Client: A tryptophan on a helix stands out in this site on a bacterial KTSC domain-containing protein. The target sequence is: MIVKFKGNSLGYSDLSEDQLYCVIGIEADHFRLLNDSGKPYLYPPEGFDIVDPREPEDWINQFGENGERYSYPGPLNQVGFFEDFFDRKHQQVSMFWRIVNRNLSKAA

The starting binder is a nanobody: QVQLVESGGGLVRTGGSLRLSCAASGSLSSLFLMKWYRQAPGLQREWIATIINKYYGLYASSVEGRFTGSRENEETVYLYLNNLEPEDTAVYYCEVVDVETDEDYWGQGTQVTVSS

Folding the sequences together gives this model.
């Protein structure tokens, strides 16, 4: 899935207007993507136009109690994974970059 | 310890091209991100590119379509500067971020000067 950022009226200084971003997962209906600093932050989907709606085949879809969507490659879809990633736990950091680098290479 | 060596800057005419390189020497024990910045005299440092891997990079709108990053191996990143304009005159810096330690390293910069 490839999205285009509409512009800085939404106040995201780490995103560039009209830049294409590869969505690496969905969490509570928000897009997880690598920002201009290379950080995998969450952004609300309303800030983007979807350029390519095709989703990676390795995503596993889950839904919360209110129907909110969660979609990641299986190893990234574990509870607390991104909390551990941002706490710089070695296992989660290594797993994240291994999977994401592989998937970004396929998107080329 | 990691040492960064930038090269490829110089004087070119408007419409010319340059290839900047940033080589990490020393021991990188993990994956890293490579970013490019530039700073013209009297201006703030501007982010221009983040090179994730061989196939994927992010570019500032000011350079999109003219500058292209290439990561040929795990130690060297290139930035191809095409269709250069006088406004591209700046010192260009690379930054390497070790994604496992969140440590970052900076090069000393390479001067690019674009003449009319």
């Amino acid at each position: 899935m490839i999205v285009k950022f509409k512009g800085n009226s939404l106040g995201y200084s780490d995103l560039s207007e009209d830049q294409l971003y590869c969505v690496i997962g969905i969490e509570a209906d928000h897009f997880r993507l690598l920002n201009d600093s290379g950080k995998p932050y969450l952004y609300p989907p309303e800030g983007f136009d979807i350029v390519d709606p095709r989703e990676p085949e390795d995503w596993i879809n889950q839904f919360g109690e209110n129907g909110e969507r969660y979609s990641y490659p299986g190893p990234l879809n574990q509870v607390g994974f991104f909390e551990d990633f941002f706490d710089r736990k070695h296992q989660q950091v290594s797993m994240f970059w291994r999977i994401v680098n592989r998937n970004l290479s396929k998107a080329a | 310890q990691v040492q960064l060596v930038e090269s490829g800057g110089g004087l070119v005419r408007t419409g010319g091209s340059l290839r900047l390189s940033c080589a990490a020497s020393g021991s990188l024990s993990s994956l890293f991100l490579m970013k490019w910045y530039r700073q013209a005299p009297g201006l703030q440092r501007e982010w221009i590119a983040t090179i994730i891997n061989k196939y994927y990079g992010l570019y500032a709108s000011s350079v999109e379509g003219r500058f292209t990053g290439s990561r040929e191996n795990e130690e060297t990143v290139y930035l191809y500067l095409n269709n250069l304009e006088p406004e591209d005159t700046a010192v260009y810096y690379c930054e390497v971020v070790d994604v496992e330690t969140d440590e970052d390293y900076w090069g000393q910069g390479t001067q690019v000067t674009v003449s009319s």

Consultant: That is target Trp97, numbering each chain sequentially rather than by an antibody scheme. Binder Leu31 and Leu33 in CDR1 and Val99 in CDR3 surround it, while CDR2 reaches the target's strands and the helix further along. All structures here are model-generated, and the binding effects are computed from them, not measured.

Client: Could you tell me whether the L33N, V99G variant loses or gains affinity relative to the start?

Consultant: It is predicted to lose affinity. Binder Leu33 rests on target Gly38 and Trp97, and binder Val99 also meets that ring. The variant has no reliable pose, perhaps because both substitutions remove nonpolar surface. The start remains the parent, the best design so far.

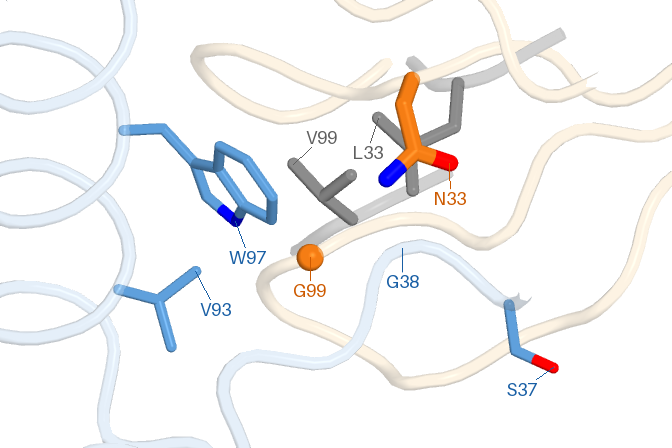
L33N and V99G near target Ser37, Gly38, Val93 and Trp97, with old side chains gray, new ones orange and target residues blue. Dashes in these pictures mark polar contacts in a single prediction; the description keeps to bonds found in a majority of the models.

Client: Tighter or looser binding after I52S with Y55S?

Consultant: Far looser, by prediction. In CDR2, Ile52 covers target Leu34, and Tyr55 lies against target Ser105 and Ala108. No convincing pose emerges with the serines. They may be too small and polar, though neither can be blamed alone.

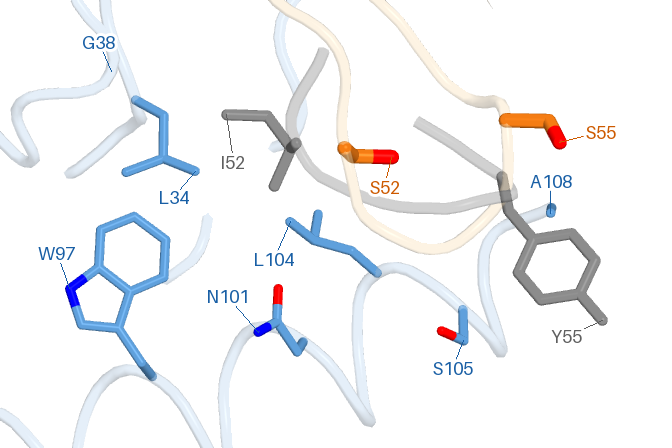
I52S and Y55S laid onto the parent's pose, near target Leu34, Trp97, Ser105 and Ala108.

Client: Would E100L hurt the binder's grip?

Consultant: No, it is expected to improve it. Glu100 in CDR3 hydrogen-bonds to target His90, whereas leucine nestles against His90 and Val93. Nonpolar packing seems worth more here than that bond. This variant becomes the parent.

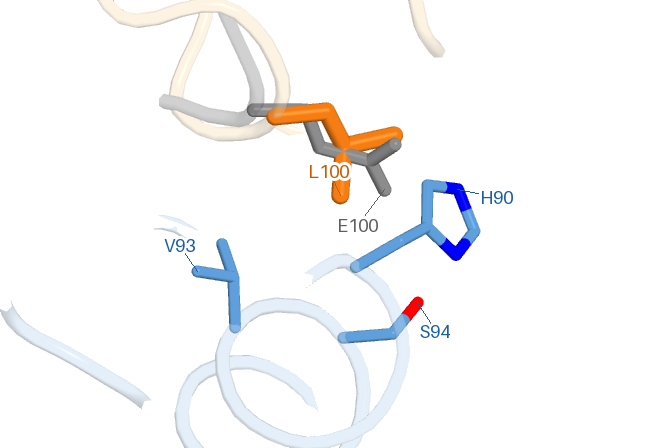
E100L beside target His90, Val93 and Ser94.

Client: Would L33I with D104S be a step backward?

Consultant: No, a predicted step forward, and both are carried on. Binder Ile33 keeps target Trp97 but gives up Gly38, and binder Leu100 leaves target His90. Binder position 104 in CDR3 has no lasting contact before or after. These contacts neither explain the gain nor show which substitution supplies it.

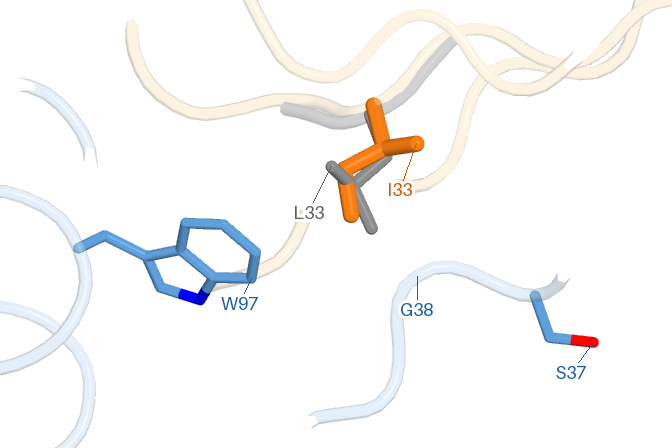
L33I beside target Ser37, Gly38 and Trp97.

Client: Does V99Y lose or gain affinity relative to the parent?

Consultant: It loses computed affinity. Tyrosine still meets target Trp97 and adds a hydrogen bond to the Gly38 backbone. Binder Ile33 and Leu100 pick up target Gly38 and His90, but Leu100 leaves target Ser94, and binder Tyr59 loses a backbone bond to target Gln19. The larger side chain may shift how the nanobody sits.

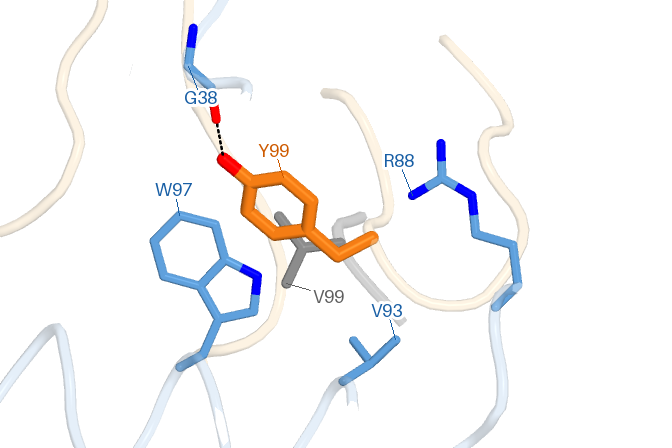
V99Y among target Gly38, Arg88, Val93 and Trp97.

Client: Tighter or looser after L58E?

Consultant: Much looser, as modelled. Leu58 in CDR2 lies across target Gln19 and Tyr21 on a strand, and the glutamate variant cannot be placed with confidence. Putting a strongly polar group where leucine covers an aromatic side chain is probably costly.

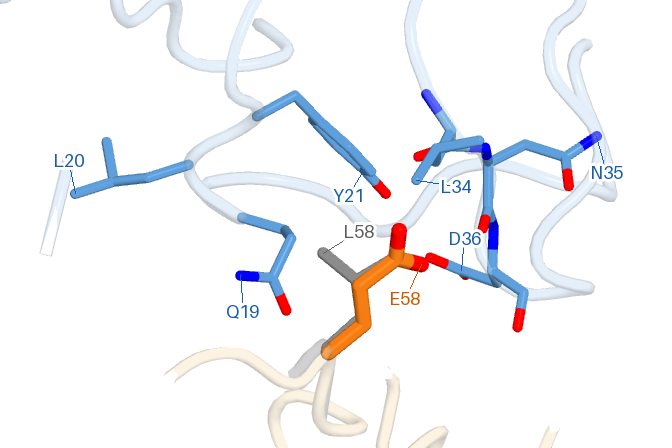
L58E laid onto the parent's pose, near target Gln19, Tyr21 and Asp36.

Client: Would I52S with L100Q hurt the grip?

Consultant: Yes, it greatly weakens predicted binding. In the parent, Ile52 contacts target Leu34, and Leu100 contacts target Val93 and Ser94. The variant yields no dependable pose. Making two nonpolar contacts polar is a plausible cause, but their shares are unknown.

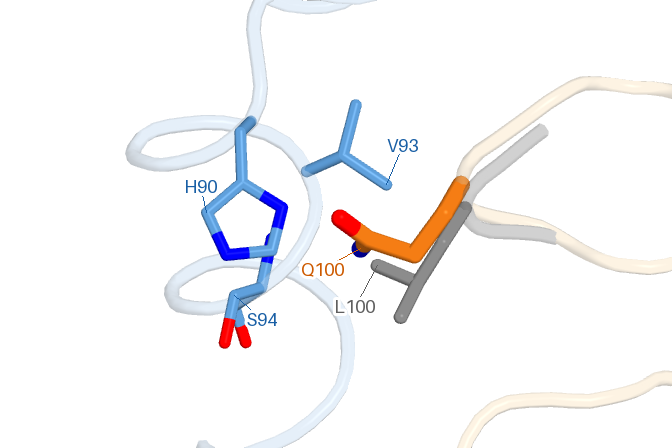
L100Q near target His90, Val93 and Ser94.

Client: Would S30E with L31F set the binder back?

Consultant: No, the predictions move it forward, and this is the new parent. In CDR1, Leu31 only grazes target Trp97 and Asn101, while Phe31 sits against Trp97 and Arg98. Binder Glu30 brushes Arg98, where serine has no stable contact. Binder Ser61 gains a hydrogen bond to the target Glu17 backbone, and the backbones of binder Val99 and Leu100 bond to target Arg88. Binder Asp102 loses its salt bridge to Arg88, and Tyr55 leaves target Ala108. An aromatic ring plausibly suits tryptophan and arginine neighbours, but the gain belongs to the pair.

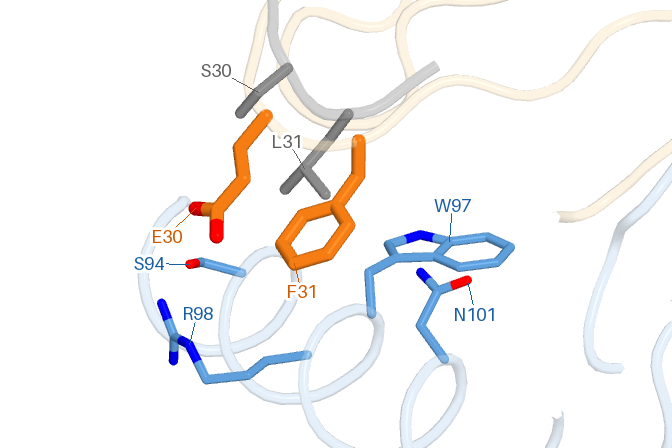
L31F and S30E near target Ser94, Trp97, Arg98 and Asn101.

Client: Can you tell me whether K54R loses or gains affinity?

Consultant: Neither gain nor loss is predicted. Neither side chain steadily engages the target from this CDR2 position, and the charge is conserved. Neighbouring Tyr55 regains target Ala108 without evident benefit, so the parent keeps lysine.

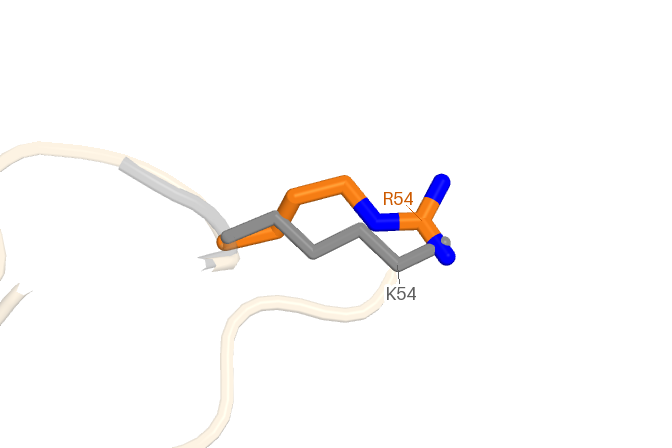
K54R, with no target residue close enough to draw.

Client: Tighter or looser after M34T?

Consultant: Neither, really, in the model. Binder Met34 in CDR1 makes no persistent target contact, nor does threonine, probably because this position faces into the nanobody. Methionine stays.

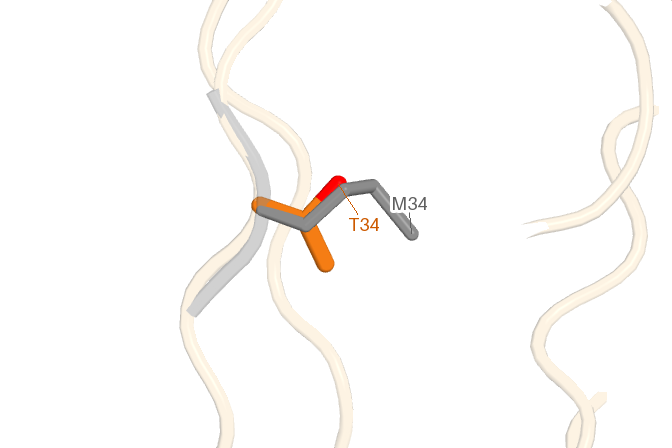
M34T, with no target residue within drawing range.

Client: Would Y56H with V99E hurt the grip?

Consultant: Yes, binding is predicted to weaken sharply. Binder Tyr56 touches target Cys22 and Leu104 and hydrogen-bonds to the Cys22 backbone; histidine retains only Leu104. Binder Glu99 stays on target Trp97 and forms a salt bridge with target Lys39, but loses the backbone bond to Arg88. Hydrogen bonds from binder Lys35, Ser61 and Leu100 to target Ser37, Glu17 and Arg88 also go, although binder Asp102 regains its salt bridge. Histidine's shorter reach and a charge beside Trp97 could both contribute.

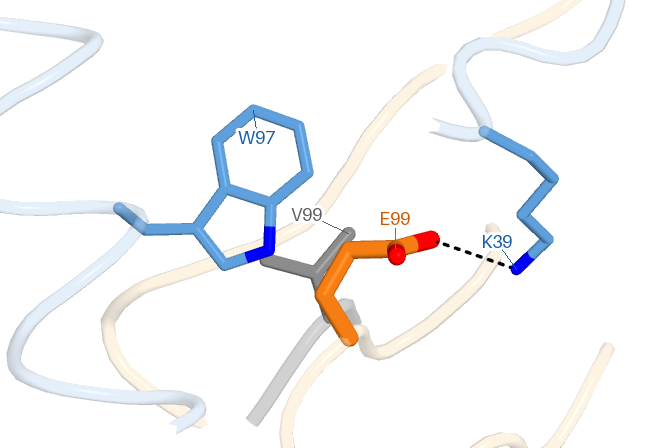
V99E beside target Lys39 and Trp97.

Client: Would V97T with V99A be a step backward?

Consultant: Yes, predicted binding worsens. The binder's own position 97 has no consistent target contact either way. Ala99 still touches target Trp97 but lacks the backbone bond to Arg88, and the same bonds from binder Lys35, Ser61 and Leu100 disappear. Either substitution might unsettle CDR3.

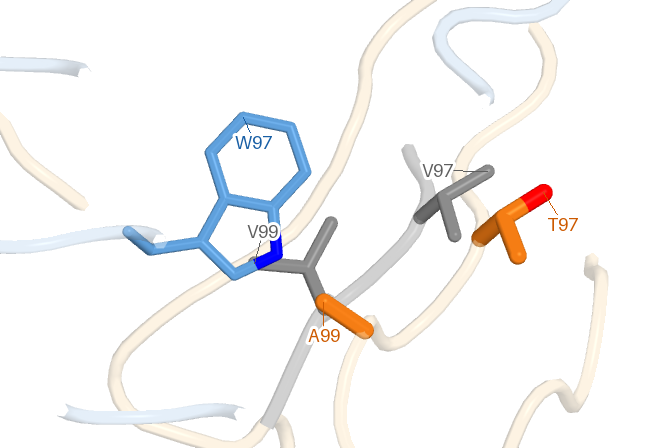
V99A and V97T with target Trp97.

Client: Does the F31L, L58S variant lose or gain affinity?

Consultant: It loses a great deal of predicted affinity. Binder Leu31 holds on to target Trp97 but not Arg98. Binder Ser58 keeps target Gln19 and adds a hydrogen bond to Asp36, yet no longer covers Tyr21. Binder Leu100 loses its backbone bond to target Arg88, and extra packing by binder Ile52, Tyr55 and Tyr56 does not compensate. Together with L58E, this suggests that position 58 needs a nonpolar side chain, though losing the phenylalanine may also count.

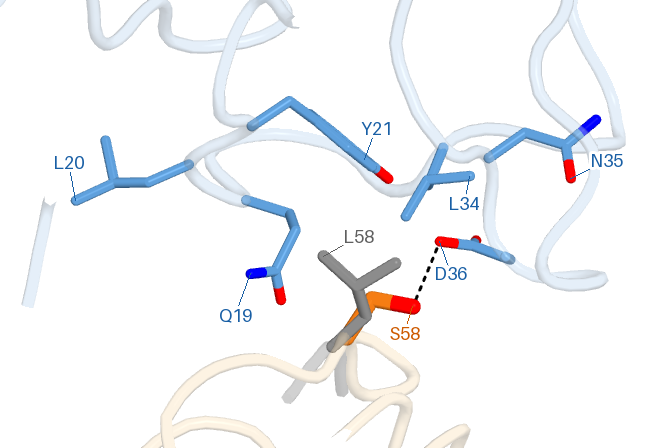
L58S near target Gln19, Tyr21 and Asp36.

Client: Tighter or looser after E30G with V99G?

Consultant: Looser, as computed. Binder Gly30 gives up the light touch on target Arg98. Gly99 makes a backbone hydrogen bond to target Trp97 in place of valine's packing there and its bond to Arg88. The binder's Lys35, Ser61 and Leu100 bonds go again, while its Asp102 salt bridge returns. Lost packing and added flexibility are plausible causes, though the glycines' effects cannot be separated.

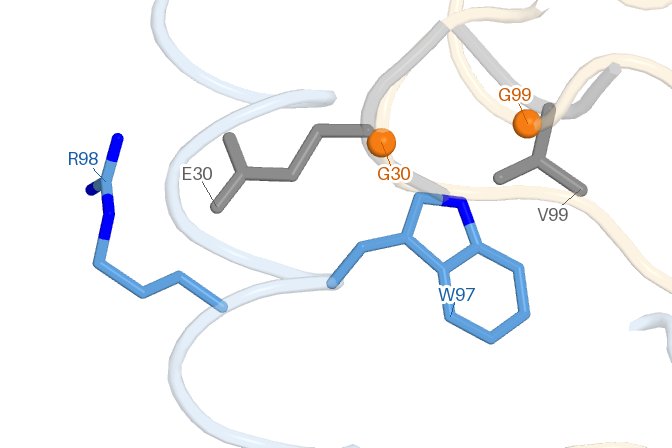
V99G and E30G near target Trp97 and Arg98.

Client: Would I33L hurt the binder's grip?

Consultant: Yes, it is expected to weaken binding. Leucine keeps target Trp97 and regains Gly38, binder Tyr55 recovers target Ala108, and binder Asp102 again forms its salt bridge with target Arg88. These added contacts do not account for the loss. Because the substitution is made alone, it does show that the predictions prefer isoleucine here, perhaps for its branching close to the backbone.

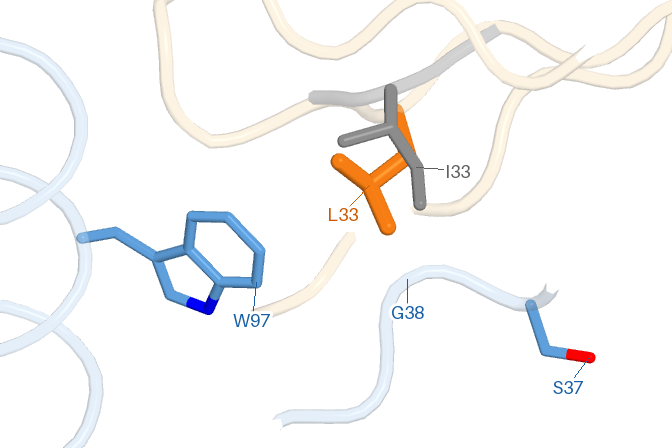
I33L beside target Ser37, Gly38 and Trp97.

Client: Would I52Y with Y59Q be a step backward?

Consultant: No, more like standing still, by prediction. Binder Tyr52 keeps target Leu34, extends to Gly38 and Trp97, and hydrogen-bonds to the backbones of target Asn35, Gly38 and Lys39. Binder Gln59 preserves the bond to target Gln19, which comes from its main chain, while binder Leu100 loses its bond to target Arg88. There appears to be room for a ring at position 52, but the pair brings no net gain and is not kept.

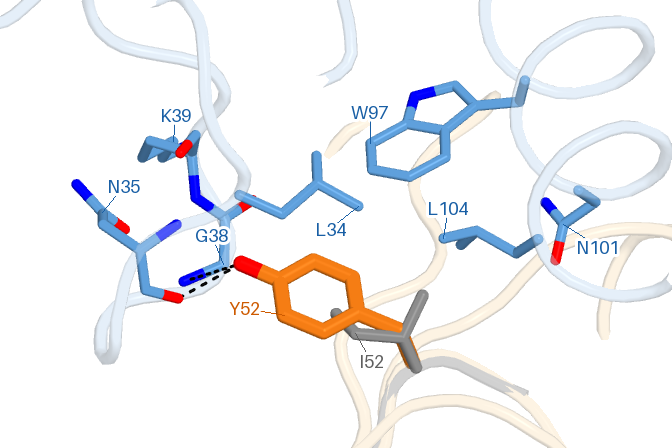
I52Y among target Leu34, Asn35, Gly38, Lys39 and Trp97.

Client: Which design comes out best overall?

Consultant: The one carrying S30E, L31F, L33I, E100L and D104S. Its interface is confidently modelled, and it is predicted to bind far better than the start. Its sequence is: QVQLVESGGGLVRTGGSLRLSCAASGSLSEFFIMKWYRQAPGLQREWIATIINKYYGLYASSVEGRFTGSRENEETVYLYLNNLEPEDTAVYYCEVVDVLTDESYWGQGTQVTVSS

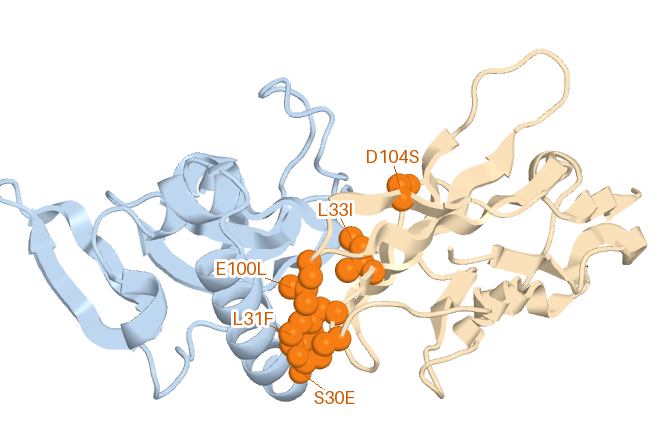
The whole final complex, with the target pale blue, the binder pale orange and side chains that differ from the start as orange spheres.

Client: So what does this target want from a binder?

Consultant: The predictions favor a fitted nonpolar cluster around target Trp97, made of binder Phe31, Ile33 and Val99, with binder Leu100 against target Val93 and Ser94. Ile33 and Leu100 have support from single substitutions, whereas Phe31 shares its credit with Glu30. In CDR2, they favor Leu58 over target Tyr21, a bulky side chain at 52 on target Leu34, and keeping the tyrosines at 55 and 56 against the helix, with Tyr56 also reaching target Cys22. Binder Lys35, Trp47 and Thr50 bond to the target backbone at Asp36 and Ser37, though no variant tests them.

They disfavor glutamate at binder position 58, as well as the paired substitutions that put serine at 52 or 58. Every variant replacing Val99 also fares worse, although only tyrosine is tried alone. An extra hydrogen bond or salt bridge is no assurance of a gain: the predictions favor keeping well-shaped nonpolar packing first.